The binder covers a largely helical surface of a bacterial polymerase beta nucleotidyltransferase domain-containing protein, where a hydrophobic patch is bordered by tyrosines and charged residues. Nothing here has been tested at the bench: the structures and all effects on binding are computed predictions.

The target sequence is: MRIMSQDIRAYLSESMQSDLNKVLSVLEKYDAEKVIVYGSVARGDYKDESDLDICVEGLDNEYFFMALAECMMASEHSVSMTDMSNASGYFRERILRKGKTVYERNRFEKRSGIRAGESEQSV

The starting binder, an antibody Fv, is: VH: QVQLVQSGAEVKKPGSSVKVSCKASGYTSTNYYMNWVRQAPGQGLEYLGIIIAKIGVANYNEKFKGRVTITADKSTSTAYMELSSLRSEDTAVYYCARDLLLRDDARPGLDVWGQGTMVTVSS VL: DVVMTQSPLSLPVTLGQPASISCRSSQSLVHSDGKTYLYWFQQRPGQSPRRLIYQVSNRDSGVPDRFSGSGSGTDFTLKISRVEAEDVGVYYCMQSKKLPLTFGQGTKLEIK

Binder residues carry H: for the heavy chain or L: for the light, and target residues have no prefix. Numbering is sequential along each chain and follows no antibody scheme.

At the start, the heavy chain covers Phe65, Met66, Ala69, Glu70, Met72 and Met73. The light chain shares Phe65 and Met66 and reaches Tyr30 and Glu62. Each step is compared with the parent sequence, the best design up to that point.

## Step 1: H:Asn59

Would the H:Asn59Val variant be a stronger or a weaker candidate for binding? Weaker, the prediction suggests, so the parent sequence stays. In CDR-H2, H:Asn59 lies against Phe65, whereas the variant cannot be placed reliably on the target. A hydrophobic side chain might seem a natural partner for that ring, but valine's branched shape may fit poorly here.

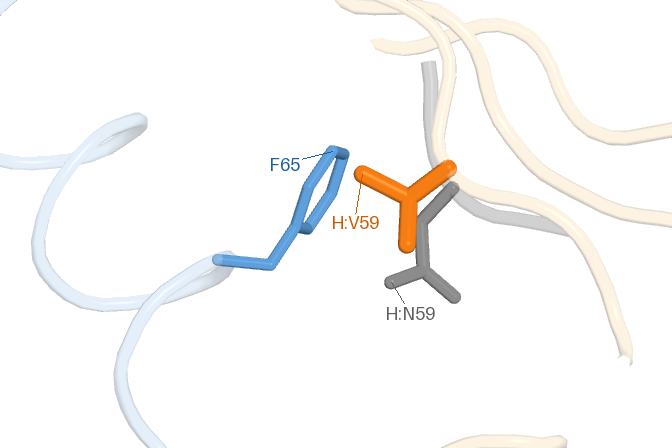
H:Asn59Val is overlaid on the parent's pose near Phe65, with the old side chain gray, the new one orange and the target blue. In every panel, a dashed line is a polar contact in that particular model; the text goes by what most predictions agree on, which may be fewer bonds.

## Step 2: H:Ile50 and H:Val57

How does H:Ile50Phe/H:Val57Pro change affinity? It is predicted to lower it, and the pair is dropped. Both original CDR-H2 residues rest on Phe65, and the variant has no dependable pose. Phenylalanine could crowd the target's ring, or proline could distort the loop, but the effects cannot be separated.

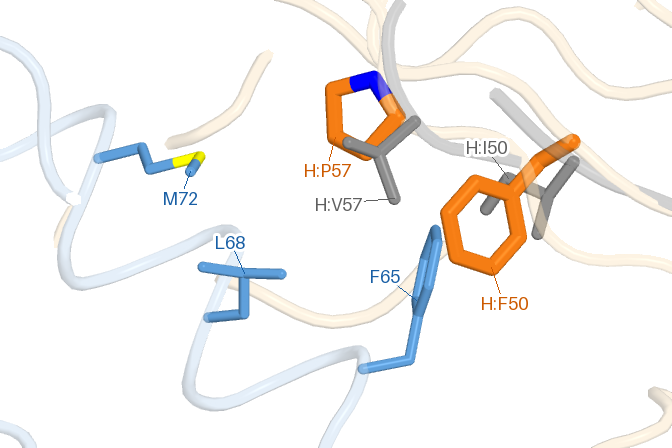
H:Ile50Phe/H:Val57Pro is laid onto the parent's pose beside Phe65, Leu68 and Met72.

## Step 3: H:Val57 and H:Arg107

Is binding tighter, looser or the same with H:Val57Ile/H:Arg107Gly? Tighter, as modelled, and this becomes the parent sequence. H:Ile57 keeps valine's contact with Phe65 using a larger hydrophobic side chain. In CDR-H3, H:Arg107 lies against Met66, while glycine only grazes Met66 and Tyr30.

The binder also shifts. H:Tyr33 leaves Phe65 and Ala69 for Met66, L:Ser32 gains a hydrogen bond to the Lys29 backbone, and L:Asp1 approaches the like-charged Glu62. Fuller packing or a freer loop may explain the gain, though neither mutation is tested alone.

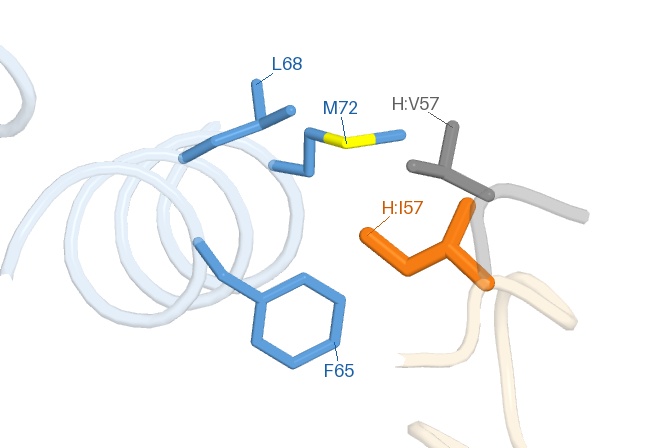
H:Val57Ile is shown with Phe65, Leu68 and Met72.

## Step 4: L:Lys98

Does L:Lys98His make a stronger or a weaker candidate? Far weaker, by prediction, so lysine stays. From CDR-L3, L:Lys98 forms salt bridges with Asp60 and Glu62 and lies along Glu62 and Tyr63. No convincing pose emerges with histidine, which is shorter and mostly uncharged and probably cannot replace those salt bridges.

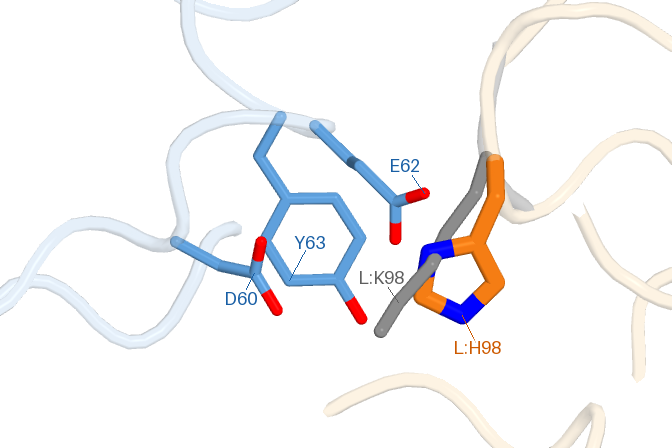
L:Lys98His is overlaid on the parent's pose with Asp60, Glu62 and Tyr63.

## Step 5: H:Ile52

What does H:Ile52Arg do to affinity? It is expected to lower it sharply, and it is not kept. H:Ile52 in CDR-H2 sits against Phe65, Ala69 and Met73, while the variant's placement is uncertain. The likely cost is pushing a long, charged side chain into a hydrophobic patch.

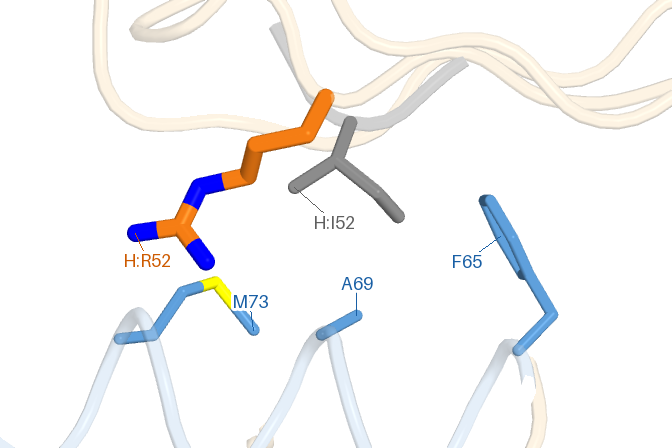
H:Ile52Arg is laid onto the parent's pose near Phe65, Ala69 and Met73.

## Step 6: H:Pro108 and L:Ser32

What is the verdict on H:Pro108Leu/L:Ser32Tyr: tighter, looser or the same? Predicted binding is about the same, and the parent sequence stands. Leucine takes over proline's contact with Met66. In CDR-L1, tyrosine exchanges serine's hydrogen bond to the Lys29 backbone for packing against Asp31 and Tyr63, perhaps an even trade.

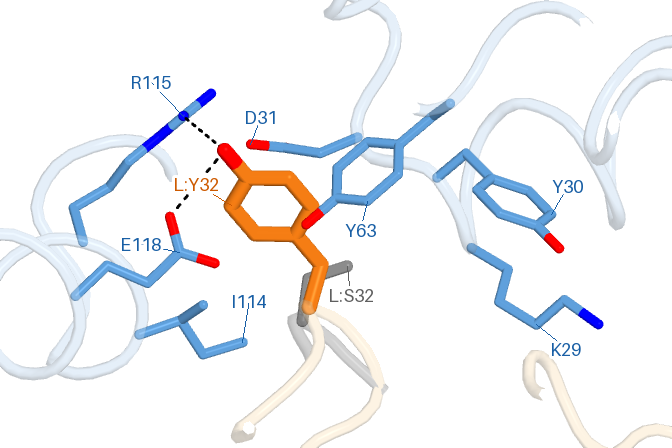
L:Ser32Tyr is shown with Lys29, Tyr30, Asp31 and Tyr63 among the target residues, the parent laid onto the new pose.

## Step 7: L:His31 and L:Asp33

Would L:His31Asp/L:Asp33Tyr bind more strongly or more weakly? Much more weakly, the prediction suggests, and both mutations are dropped. In the parent's CDR-L1, L:His31 nestles against Lys29, Tyr30 and Tyr63, and L:Asp33 touches Lys29. The variant has no trustworthy pose. Losing histidine's ring beside the tyrosines could hurt, as could replacing an acid near Lys29 with a bulky aromatic.

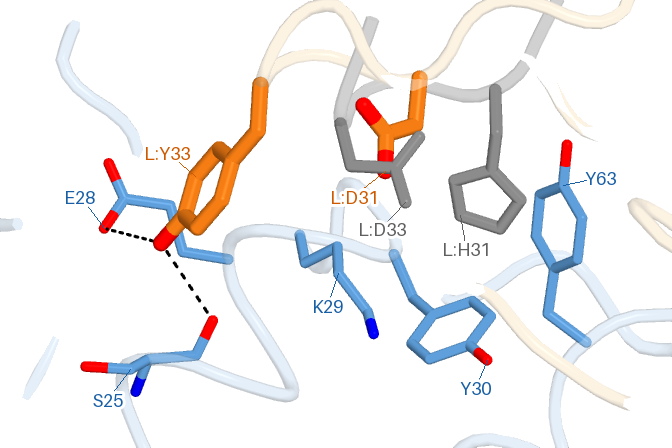
L:His31Asp/L:Asp33Tyr appears with Ser25, Glu28, Lys29, Tyr30 and Tyr63.

## Step 8: H:Ala106

How does H:Ala106Pro change affinity? It probably leaves computed affinity unchanged, so the parent sequence stays. H:Ala106 in CDR-H3 touches Tyr30 and hydrogen-bonds to it through the backbone, while proline only brushes Lys29 and Glu70. A new salt bridge from L:Asp33 to Lys29 and a backbone hydrogen bond from L:Asp1 to Glu62 may offset the loss.

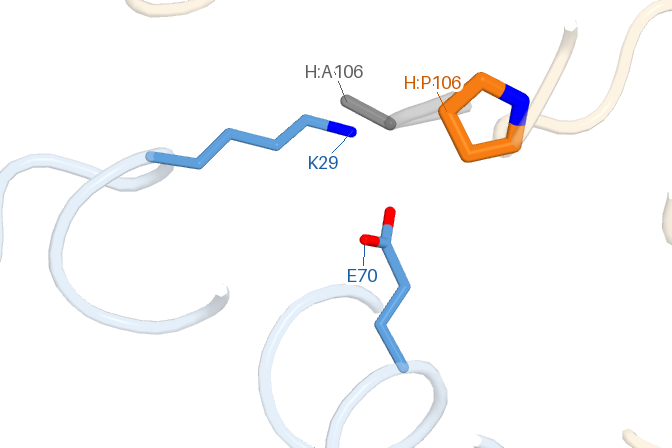
H:Ala106Pro is shown near Lys29 and Glu70, with the parent laid onto the new pose.

## Step 9: L:Val30

Is binding tighter, looser or the same with L:Val30Leu? About the same, as modelled, and valine is retained. Neither side chain makes lasting contact with the target from this CDR-L1 position, which probably explains why a conservative swap matters little.

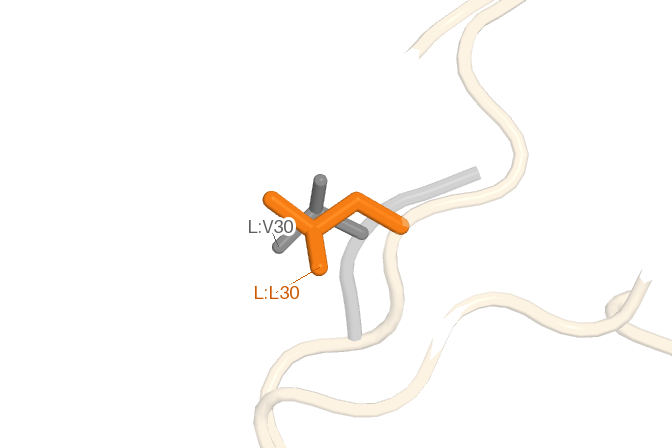
L:Val30Leu is shown with no target residue near enough to draw.

## Step 10: H:Pro108

Is H:Pro108Val a stronger or a weaker candidate? Neither; it is predicted to be equivalent and is not adopted. Proline rests on Met66, which valine scarcely reaches. Together with the leucine in step 6, this suggests that the position tolerates several hydrophobic shapes.

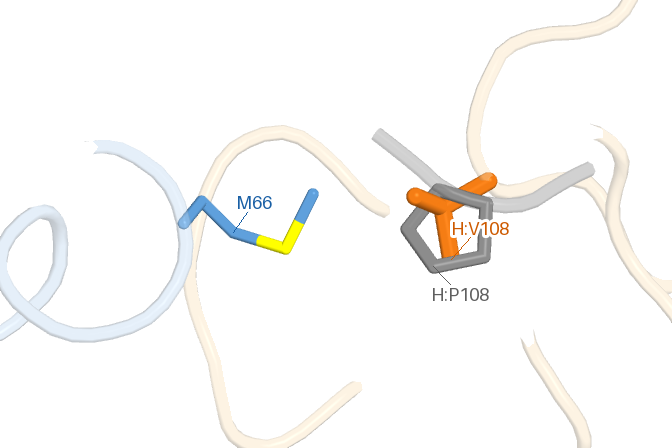
H:Pro108Val is shown beside Met66, with the parent laid onto the new pose.

## Step 11: H:Ala58 and H:Asn59

What happens to affinity with H:Ala58Leu/H:Asn59Val? It is predicted to fall steeply, so the parent sequence stays. H:Ala58 just grazes Phe65 and H:Asn59 lies against it, but the variant cannot be positioned with confidence. Step 1 makes valine a suspect, although the parent has since changed, and leucine's bulk may add to the damage.

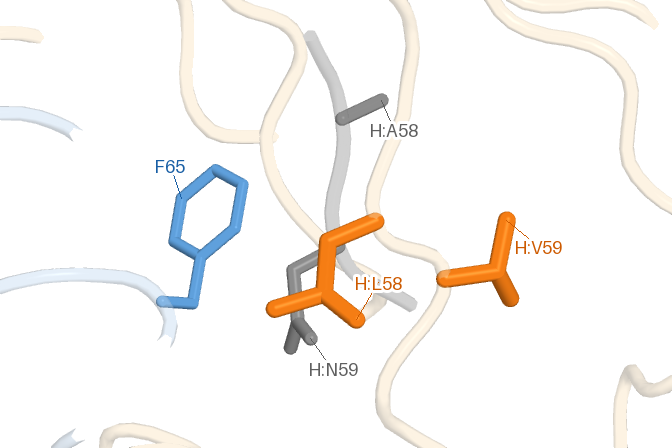
H:Ala58Leu/H:Asn59Val is overlaid on the parent's pose next to Phe65.

## Step 12: H:Ala106 and L:His31

Does H:Ala106Arg/L:His31Asp tighten binding, loosen it or leave it alone? It loosens predicted binding and is set aside. Both original residues touch Tyr30, with L:His31 also meeting Lys29 and Tyr63, and the variant's pose is unresolved. L:His31Asp also features in the loss at step 7, which casts suspicion on it without isolating it.

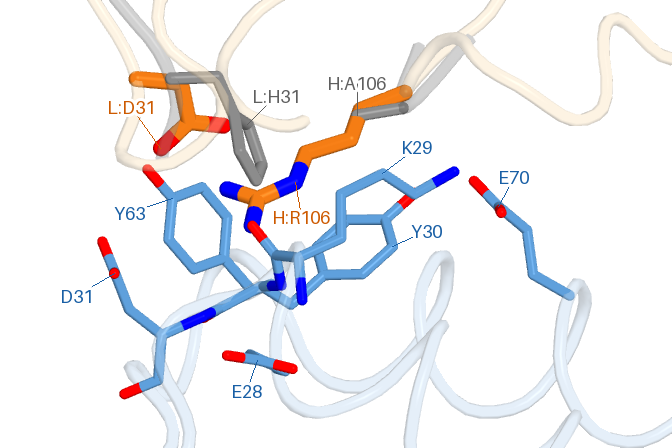
H:Ala106Arg/L:His31Asp is laid onto the parent's pose with Glu28, Lys29, Tyr30, Asp31, Tyr63 and Glu70.

## Step 13: L:Asp33 and L:Lys98

Would L:Asp33Asn/L:Lys98Glu be a stronger or a weaker binder? Far weaker, by prediction, and neither mutation is kept. In the parent, L:Asp33 touches Lys29 and L:Lys98 pairs with Asp60 and Glu62. The variant yields no reliable pose. Glutamate would probably be repelled by those acids, in keeping with step 4, though removing the charge near Lys29 may contribute.

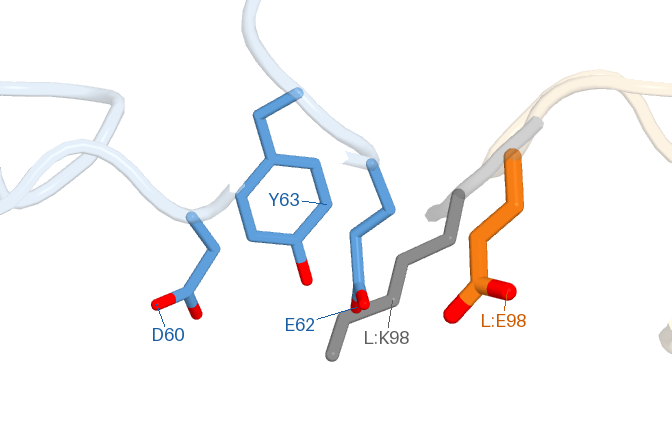
L:Lys98Glu appears with Asp60, Glu62 and Tyr63.

## Step 14: H:Arg103 and H:Asp104

How does H:Arg103Gly/H:Asp104Gly affect affinity? It is expected to stay about level, so the parent sequence stands. In CDR-H3, neither H:Arg103 nor its replacement holds a steady target contact. H:Asp104 skims Lys29, and its replacement skims Lys29 and Glu70. L:Asp1 also moves clear of Glu62. The removed side chains seem to contribute little.

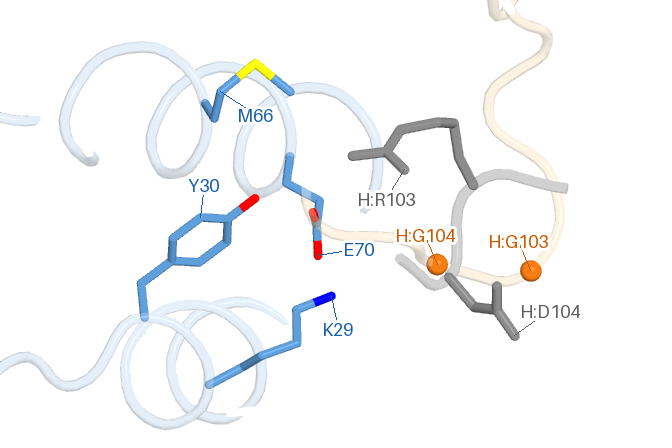
H:Arg103Gly/H:Asp104Gly is shown with Lys29, Tyr30, Met66 and Glu70.

## Step 15: H:Tyr33 and H:Leu101

What is the verdict on H:Tyr33Leu/H:Leu101Ile: tighter, looser or the same? Much tighter, as modelled, and this becomes the parent sequence. In CDR-H1, H:Tyr33 lies on Met66 and Met73, whereas leucine sits against Ala69 and Met73. Neither H:Leu101 nor H:Ile101 touches the target consistently in this comparison.

As the pose shifts, H:Asn31 gains a hydrogen bond to the Met72 backbone and contact with Met73, and L:Tyr37 meets Lys29. L:Asp1 leaves the like-charged Glu62, L:Ser32 loses its bond to Lys29, and L:Lys97 leaves Tyr63. The smaller leucine may let the binder settle more snugly, but the gain can be assigned only to the pair.

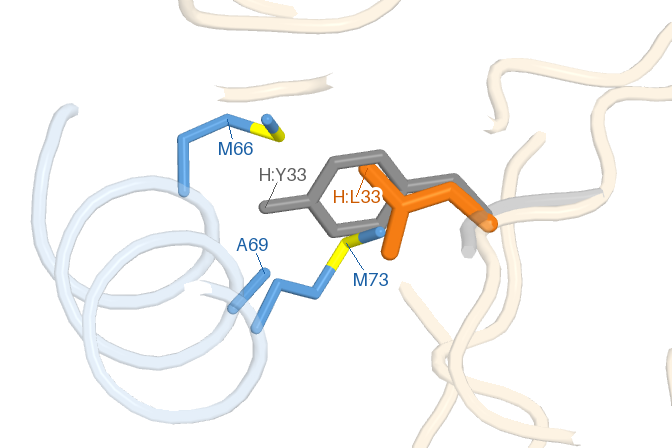
H:Tyr33Leu is shown with Met66, Ala69 and Met73, the parent laid onto the new pose.

## Step 16: H:Leu102 and L:Leu99

Does H:Leu102Phe/L:Leu99Met make a stronger or a weaker candidate? Much weaker, the prediction suggests, and it is dropped. L:Leu99 in CDR-L3 spans Phe65 and Met66, while methionine keeps only Met66 in a shifted pose. Losing Phe65 is a plausible cause. Neither H:Leu102 nor H:Phe102 has a lasting target contact, though the ring could reshape CDR-H3.

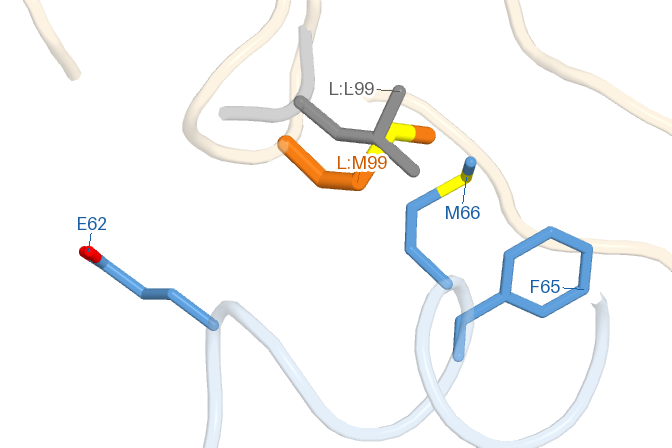
L:Leu99Met appears with Glu62, Phe65 and Met66.

## Step 17: H:Ala106

How does H:Ala106Pro change affinity in the present parent sequence? It is predicted to raise it, and the mutation is kept. Alanine and proline both merely brush Lys29 and Glu70, and H:Asn31 loses its contact with Met73, so the contacts do not explain the gain. Since the same mutation is neutral at step 8, any benefit from stiffening the loop presumably depends on the changes from step 15.

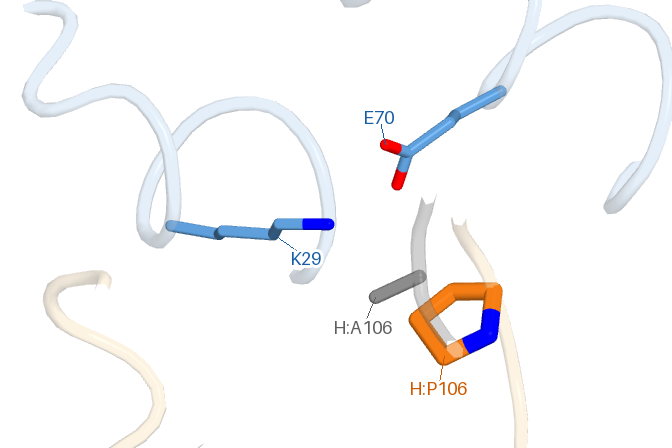
H:Ala106Pro is shown with Lys29 and Glu70.

## The resulting design

Which design comes out best? It carries H:Tyr33Leu/H:Val57Ile/H:Leu101Ile/H:Ala106Pro/H:Arg107Gly with an unchanged light chain, and it is predicted to bind far better than the starting design, with a confidently modelled interface.

Its sequence is: VH: QVQLVQSGAEVKKPGSSVKVSCKASGYTSTNYLMNWVRQAPGQGLEYLGIIIAKIGIANYNEKFKGRVTITADKSTSTAYMELSSLRSEDTAVYYCARDLILRDDPGPGLDVWGQGTMVTVSS VL: DVVMTQSPLSLPVTLGQPASISCRSSQSLVHSDGKTYLYWFQQRPGQSPRRLIYQVSNRDSGVPDRFSGSGSGTDFTLKISRVEAEDVGVYYCMQSKKLPLTFGQGTKLEIK

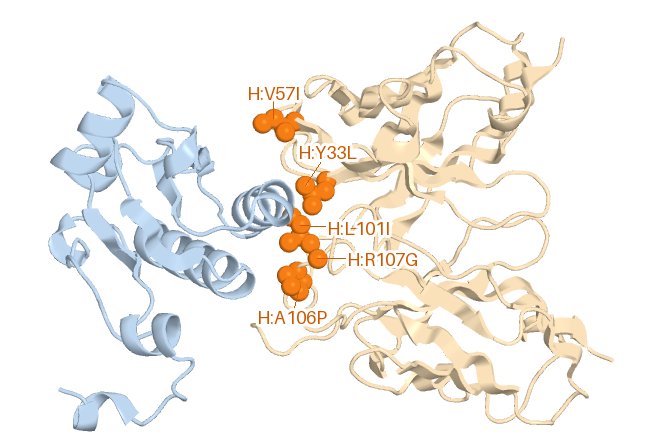
The whole final complex has the target in pale blue, the binder in pale orange and the side chains that differ from the start as orange spheres.

## What does this target want from a binder?

The predictions favor aliphatic side chains over the hydrophobic patch. H:Ile50, H:Ile52, H:Ile57 and L:Leu99 surround Phe65, joined by the polar H:Asn59. H:Leu33 covers Ala69 and Met73, H:Ile101 reaches Met73 in the final complex, and L:Leu99 and H:Pro108 cover Met66. At the patch's edge, H:Lys54 rests on Met72 and H:Asn31 hydrogen-bonds to that methionine's backbone.

Around the rim, they favor a positive L:Lys98 beside Glu62 and the ring of L:His31 against Lys29, Tyr30 and Tyr63, with hydrogen bonds from L:Ser32 to Asp31 and from L:Tyr37 to Lys29. CDR-H3 appears more tolerant, with H:Pro106 and H:Gly107 in the preferred combination.

The predictions argue against arginine in place of H:Ile52, valine in place of H:Asn59, and loss of the positive charge at L:Lys98. On the less certain evidence of paired mutations, they also discourage aspartate for L:His31, methionine for L:Leu99, and the changes H:Ile50Phe, H:Val57Pro and H:Ala58Leu around Phe65.